# Reading a nanobody interface with a DUF1491 protein

The target is a DUF1491 domain-containing protein from Aquisalinus: MIRIKTAIFVDAWRRRCQQGGAFATVLRRGDGDAGMVAVRVYQRGEPMRVWMETRDINGERAWRDLTRGGASEQEADRLLEREVSFDPDLWIVEVEDREGRPFLQEKLLDDGEM

The starting binder is a nanobody (VHH): QVQLVESGGGLVQAGGSLRLSCAASGATFISIAMTWFRQAPGKEREFVAAVNYVVDYTTYLPSVKGRFTISRDNAKNTVYLQMSSLKPEDTAVYYCGGLFSEDPGGTLLRRYWGQGTQVTVSS

Predicted structure:
């Protein structure tokens, strides 16, 4: 299975956000070829959500909810600081969207996880 | 602490130009992004333009693309919004927003806003 370079994936994701009327920001550059991605989702008046790249049972890209349904900005910062300490190649990106969409095309693992 | 100070607003005739400035001062925080927003009376705040320092890109509201240009002068810690071909519908208070990190890893985020500067475009 061929994996798209992470820098290309992030650029495509940014453009998809813009096309959907959302505001995307790259917060931290990770490894451009193979870095994993964390996506912060900001919706005004709602808790932050953070989707962490992982793999499903079939080995396909999937996203798990690191914030388990939502977190304050400070909690999201702390969770991601910890992830970076384990994986310095991690990309961190953020989308602000009035509907709280992450603009991710792969499976989002259920908030009941988990 | 970072302080953002906006300047350059004013009254201009339609078709005219203005250059807004946003000067950042304060501690040795790492710049992640600088953003311009605007808000007209009775309307929601609207994104206008942003520059991203992490991967060096700019983004524009479609209705201003080609008329407005965001740029930066790192030596002065200043971001500019050059506005050309101004229209009455560009009338608003323009706010500078800044996103900074206290750490090199980009995880301890600080968000700051300027006071806003009024832009009025007369027909």
């Amino acid at each position: 299975m061929i994996r798209i370079k992470t820098a290309i994936f992030v650029d495509a994701w940014r453009r998809r956000c813009q096309q959907g009327g959302a505001f995307a920001t790259v917060l931290r550059r990770g490894d451009g070829d193979a870095g994993m991605v964390a996506v912060r989702v900001y919706q005004r008046g709602e808790p932050m959500r953070v989707w962490m790249e992982t793999r499903d049972i079939n080995g396909e890209r999937a996203w798990r909810d690191l914030t388990r349904g939502g977190a304050s900005e400070q909690e999201a910062d702390r969770l991601l600081e910890r992830e970076v300490s384990f994986d310095p190649d991690l990309w961190i990106v953020e989308v602000e969207d009035r509907e709280g969409r992450p603009f991710l095309q792969e499976k989002l693992l259920d908030d009941g996880e988990m | 602490q970072v302080q953002l100070v906006e300047s350059g607003g004013g009254l201009v005739q339609a078709g005219g130009s203005l250059r807004l400035s946003c000067a950042a001062s304060g501690a040795t925080f790492i710049s992640i992004a600088m953003t311009w927003f605007r808000q007209a009376p009775g309307k929601e705040r609207e994104f206008v333009a942003a520059v991203n320092y992490v991967v060096d890109y700019t983004t524009y509201l479609p209705s201003v693309k080609g008329r407005f240009t965001i740029s930066r002068d790192n030596a002065k810690n200043t971001v500019y919004l050059q506005m050309s071909s101004l229209k009455p519908e560009d009338t608003a208070v323009y706010y500078c927003g800044g996103l900074f990190s206290e750490d090199p890893g980009g995880t301890l985020l600080r968000r700051y806003w300027g006071q806003g500067t009024q832009v009025t475009v007369s027909s």

The target's site centers on a strand running from Phe23 to Arg28. Nearby strands supply Arg40, Tyr42, Trp91, Ile92, Glu94 and Glu96, while helices contribute Arg14, Glu73, Asp77, Leu80, Glu81 and Val84. Numbering is sequential along each chain, not by an antibody scheme.

All structures and binding outcomes here are computed, not measured. Each candidate adds mutations to the reference, the best binder so far.

## G105S, T107R and L108D

What do these CDR3 mutations do to the starting binder?

Prediction: The modelled interaction gets weaker. Arg107 forms a salt bridge with target Glu81, but Asp108 puts negative charge beside target Asp77. Ser105 loses glycine's backbone hydrogen bond to target Arg28. Repulsion and lost bonding may outweigh the new bridge.

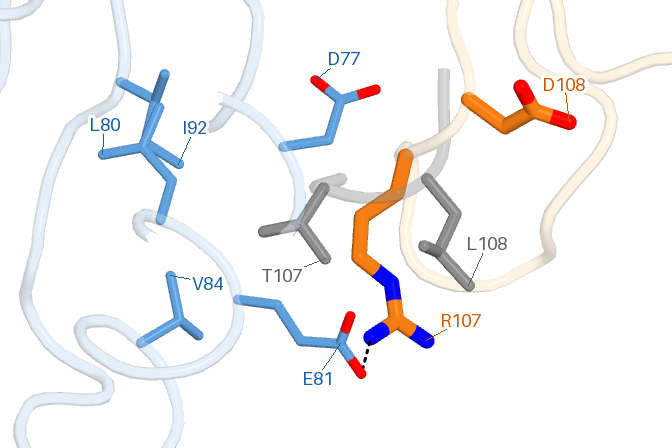
T107R and L108D near target Asp77 and Glu81, with old side chains gray, new ones orange and target residues blue. These views use one predicted model apiece and draw its polar contacts as dashes; the text goes by what most predictions agree on, which may be fewer bonds.

## G106I

How does a branched side chain fare in this CDR3 position?

Prediction: The ranking hardly moves, and the reference stays. Gly106 only grazes target Leu27, whereas isoleucine rests against target Ile92. Neighboring Gly105 loses its bond to target Arg28, perhaps cancelling the gain.

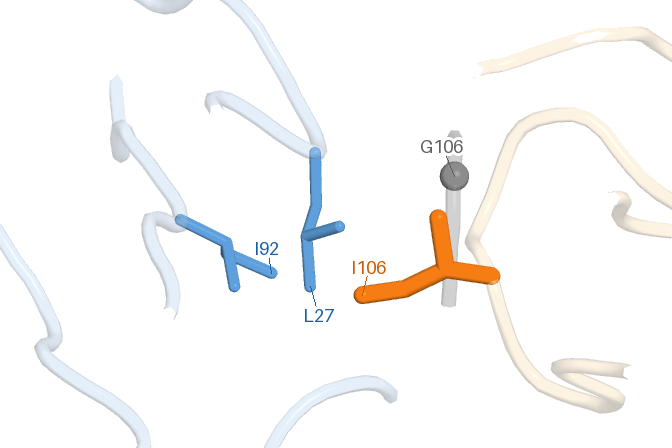
G106I with target Leu27 and Ile92.

## T35M

What follows from methionine at this CDR1 position?

Prediction: Predicted affinity increases, making this the new reference. Thr35 scarcely reaches target Phe23, but the longer, nonpolar methionine lies against its ring. Binder Leu99 also gains contact with target Leu27. This lone mutation earns the credit, probably by covering hydrophobic surface.

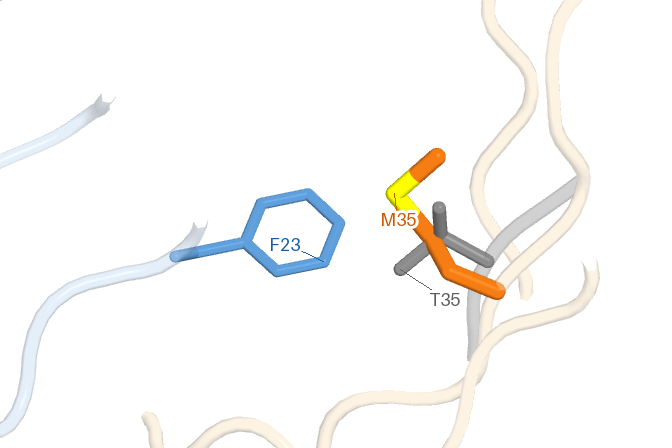
T35M beside target Phe23.

## N52S, Y57Q and T107V

How do these CDR2 and CDR3 mutations compare with the reference?

Prediction: The candidate ranks far worse. Asn52 and Tyr57 both hydrogen-bond to the backbone of target Val26. Ser52 only brushes that residue, and Gln57 bonds to target Arg14 instead. Val107 adds contact with target Ile92, so the loosened hold on the strand is the likelier cause.

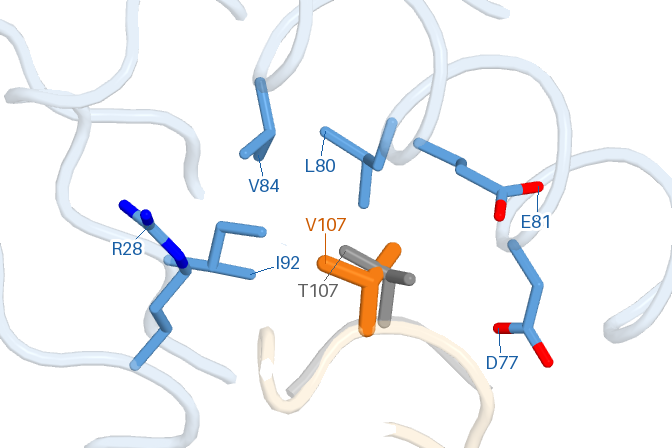
T107V among target Leu80, Glu81 and Ile92.

## L108Y, L109V and R111D

What is the effect of these CDR3 substitutions?

Prediction: The candidate ranks much worse, and the model cannot place it reliably. In the reference, Leu108 makes little contact, Leu109 touches target Leu27 and bonds through backbone to target Asp77, and Arg111 forms salt bridges with target Glu73 and Glu94. Aspartate would face those glutamates with like charge, a plausible but unisolated cause.

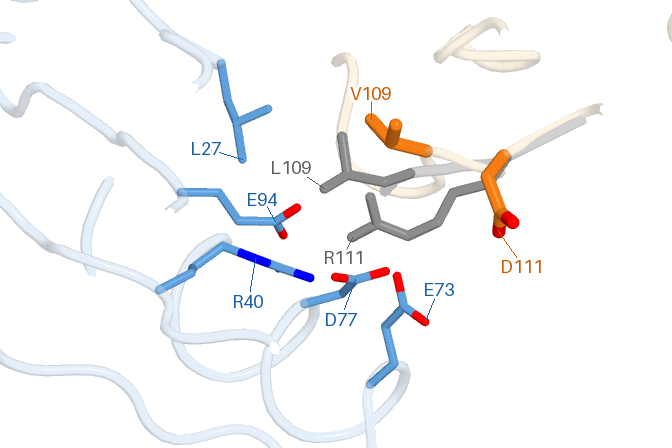
R111D and L109V overlaid on the reference pose, near target Leu27, Glu73 and Glu94.

## A33V, L99M and L108I

What comes of these hydrophobic swaps in CDR1 and CDR3?

Prediction: Predicted affinity is essentially unchanged, so none is kept. Val33 meets target Thr25 more fully than alanine does. Met99 preserves leucine's contact with target Leu27, and Ile108 remains peripheral. Similar chemistry seems to yield a similar interface.

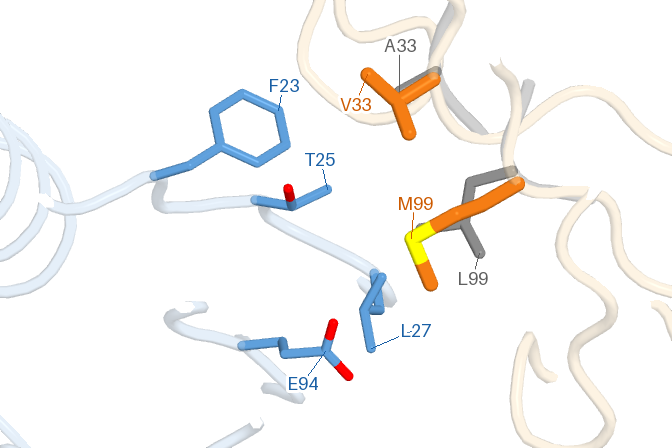
L99M and A33V with target Thr25 and Leu27.

## M35F, V54N and L108F

How does the binder respond to new rings and an amide?

Prediction: It ranks far worse, with no dependable binding pose. In the reference, Met35 covers target Phe23, CDR2's Val54 lies along target Val26 through Arg29, and Leu108 skims target Asp77. Phenylalanine might crowd position 35, or polar asparagine might fit poorly at 54, but these possibilities cannot be separated.

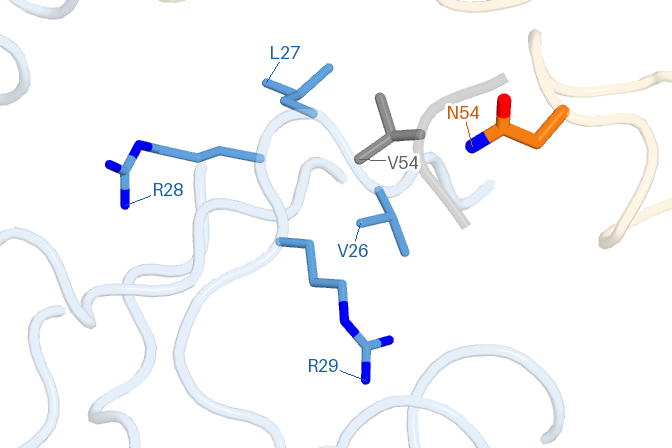
V54N overlaid on the reference pose, beside target Val26 through Arg29.

## S31V, L108K and L109F

What happens with this CDR1 and CDR3 combination?

Prediction: The modelled interaction gets stronger, and this becomes the reference. Lys108 settles against target Asp77, a suitable neighbor for positive charge, though no salt bridge appears. Phe109 gives up the backbone bond to Asp77 but spans target Leu27 and Ile92. Position 31 has no lasting target contact before or after. The gain belongs to the set.

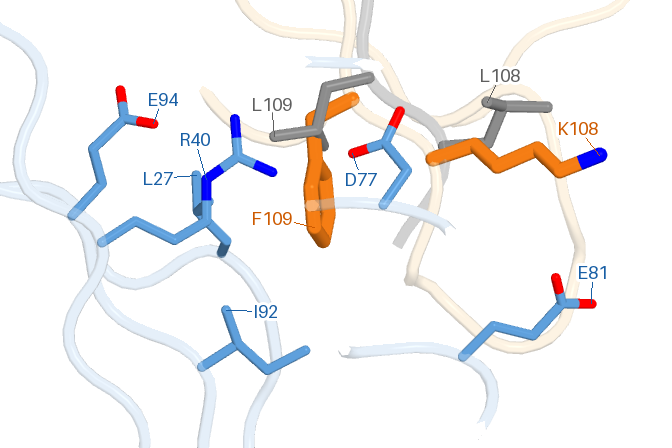
L109F and L108K with target Leu27, Asp77 and Ile92.

## V54M, Y57H and F109W

Where do these CDR2 and CDR3 mutations leave the binder?

Prediction: Predicted affinity is much lower. Trp109 adds a bond to target Leu27's backbone and reaches target Arg40 and Leu80. However, Met54 loses target Arg28 and Arg29, while His57 leaves target Val26 and engages only Arg14. CDR2's combined losses may outweigh the extra CDR3 contact.

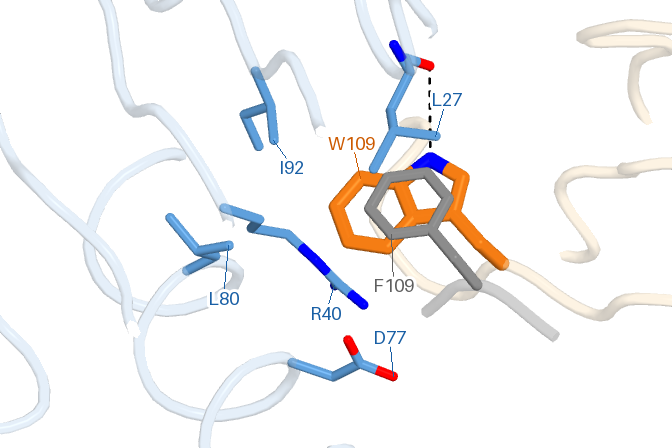
F109W among target Leu27, Arg40, Leu80 and Ile92.

## L99Y, T107V and R110K

How is the modelled interaction affected by these CDR3 mutations?

Prediction: It gets stronger, and the candidate takes over as the reference. Leu99 touches target Thr25; tyrosine also reaches target Leu27 and hydrogen-bonds to Glu94. Val107 retains target Glu81 and Val84 and adds Leu80 and Ile92, a patch suited to a nonpolar side chain. Lys110 forfeits arginine's salt bridge with target Asp77. Positions 99 and 107 are the likelier contributors, though neither is isolated.

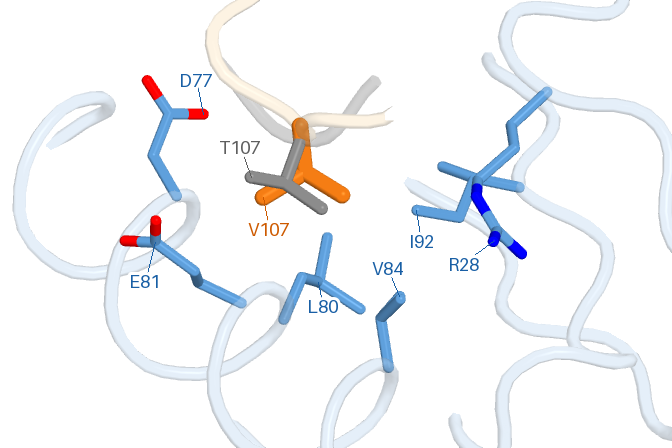
T107V with target Leu80, Glu81, Val84 and Ile92.

## M35D, V54M and R111V

What results from this mutation in each CDR?

Prediction: Predicted affinity decreases sharply. Charged Asp35 nearly loses hydrophobic target Phe23. Met54 shifts from target Arg28 and Arg29 toward Val26 and Leu27. Val111 cannot replace arginine's bridges to target Glu73 and Glu94, and framework Arg45 loses its bridge to target Glu96. Any of these could contribute.

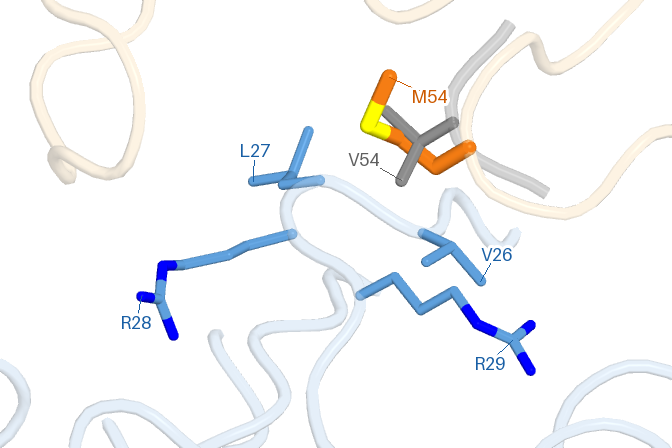
V54M alongside target Val26 through Arg29.

## N52K, Y57H and Y99F

How do these substitutions of hydrogen-bonding residues fare?

Prediction: They are computed to be strongly unfavorable, leaving the pose uncertain. The reference uses Asn52 and Tyr57 to bond to target Val26's backbone, and Tyr99 to bond to target Glu94. Phenylalanine lacks the hydroxyl, histidine has less reach, and lysine is longer and charged. Disturbing these bonds together may explain the drop.

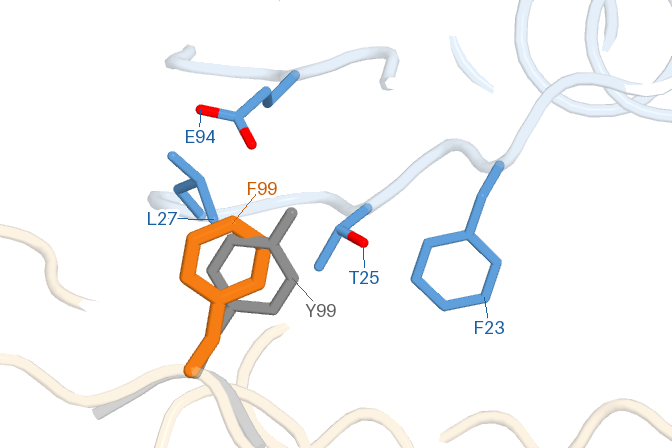
Y99F with target Thr25, Leu27 and Glu94.

## N52F, V54W and G105W

What do aromatic side chains do at these CDR2 and CDR3 positions?

Prediction: The modelled interaction gets much weaker. Phe52 trades the bond to target Val26 for contact with Phe23 and Thr25. Trp54 leaves target Arg28 and Arg29 and bonds to Leu27's backbone, while Trp105 gains a backbone bond to target Arg28. Unchanged Tyr57 also loses target Val26, suggesting that the bulk displaces CDR2.

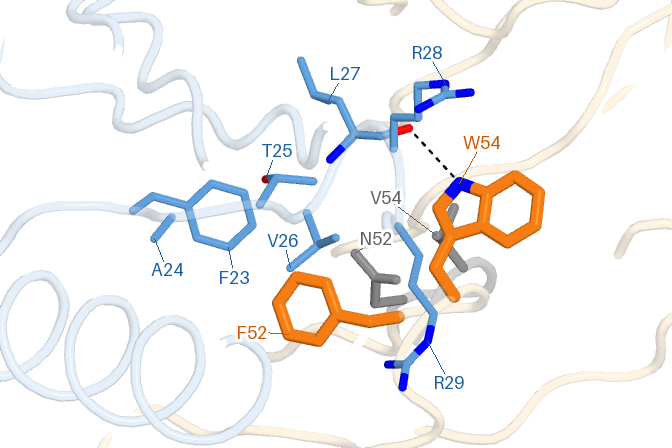
V54W and N52F along target Phe23 through Arg29.

## I32P, Y57L and D103N

How does this set, spread across the CDRs, compare?

Prediction: It ranks about level and is not adopted. Pro32 keeps isoleucine's contact with target Leu27. Leu57 still touches target Arg14 but loses Val26 and its backbone bond. Asn103 removes a like-charge pairing with target Glu81, possibly compensating. Tyr57's hydrogen bond is therefore dispensable in this combination.

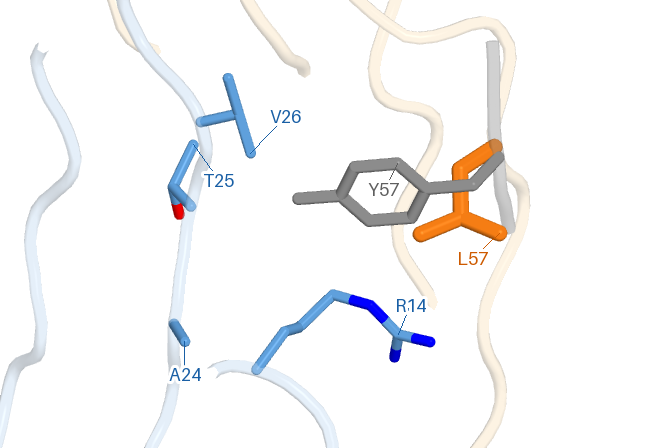
Y57L near target Arg14 and Val26.

## N52L, Y99P and R111K

What is the outcome of these CDR2 and CDR3 replacements?

Prediction: The candidate ranks far worse. Leu52 touches target Thr25 but cannot make asparagine's side-chain bond to Val26. Pro99 retains only target Leu27. Lys111 bridges to target Glu94 but loses Glu73 and Tyr42. Polar contacts erode in both loops, so keeping the positive charge appears insufficient here.

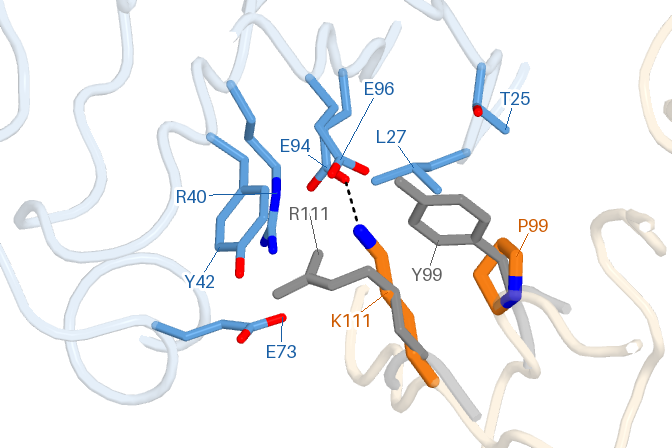
R111K and Y99P with target Leu27, Tyr42, Glu73 and Glu94.

## V55A

What does alanine do at this CDR2 position?

Prediction: Predicted affinity stays about the same, as does the reference. Ala55 keeps target Val26 but loses Arg29 and Trp91. Binder Val54 shifts from target Arg28 and Arg29 to Val26, and binder Thr59 gains a bond to target Arg14. The lost contacts seem minor or replaceable.

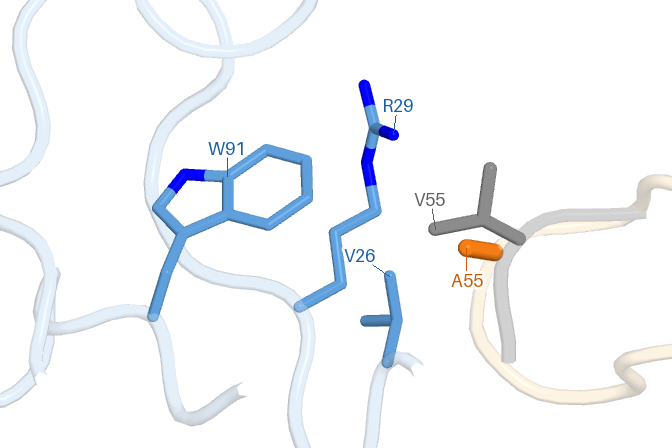
V55A with target Val26, Arg29 and Trp91.

## F109V

What follows from valine at this CDR3 position?

Prediction: There is little change in rank, and Phe109 is retained. Valine keeps target Leu27 but no longer reaches Ile92. The ring's extra reach evidently adds little in this background, which cautions against crediting it for the earlier gain.

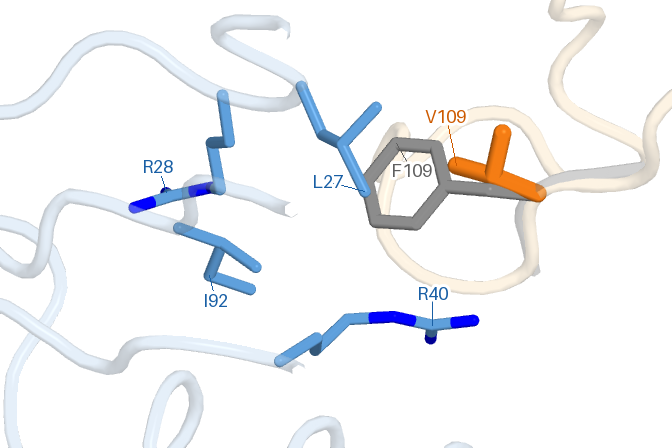
F109V with target Leu27 and Ile92.

## What this target asks of a binder

The best design carries S31V, T35M, L99Y, T107V, L108K, L109F and R110K. It ranks far better than the start, with a confidently modelled interface.

Its sequence is: QVQLVESGGGLVQAGGSLRLSCAASGATFIVIAMMWFRQAPGKEREFVAAVNYVVDYTTYLPSVKGRFTISRDNAKNTVYLQMSSLKPEDTAVYYCGGYFSEDPGGVKFKRYWGQGTQVTVSS

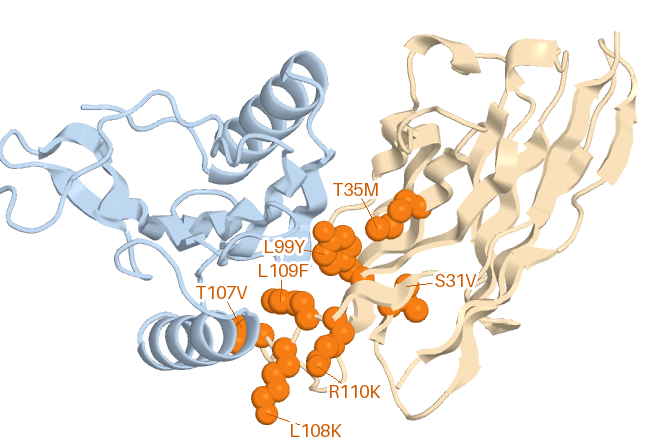
The final complex, with the target pale blue, the binder pale orange and side chains differing from the start as orange spheres.

The predictions favor hydrophobic cover for target Phe23, supplied by binder Met35, Phe37, Phe47 and Ala50. Methionine at 35 is the only improvement isolated by a single mutation. In CDR3, they favor Tyr99 reaching target Glu94, nonpolar Val107 against target Leu80, Val84 and Ile92, and Lys108 near target Asp77, although these arrive in groups. At 109, either valine or phenylalanine serves against target Leu27.

They also favor keeping Asn52 bonded to the target's central strand, compact Val54 beside it, and Arg111 between target Glu73 and Glu94. Every candidate replacing one of these ranks far worse, though always with other mutations present. Position 55 tolerates alanine, and 57 accepts leucine in one combination.

The modelled results argue against bulky CDR2 replacements at 52 and 54, charge beside target Phe23, and acidic side chains facing target Glu73, Asp77 or Glu94.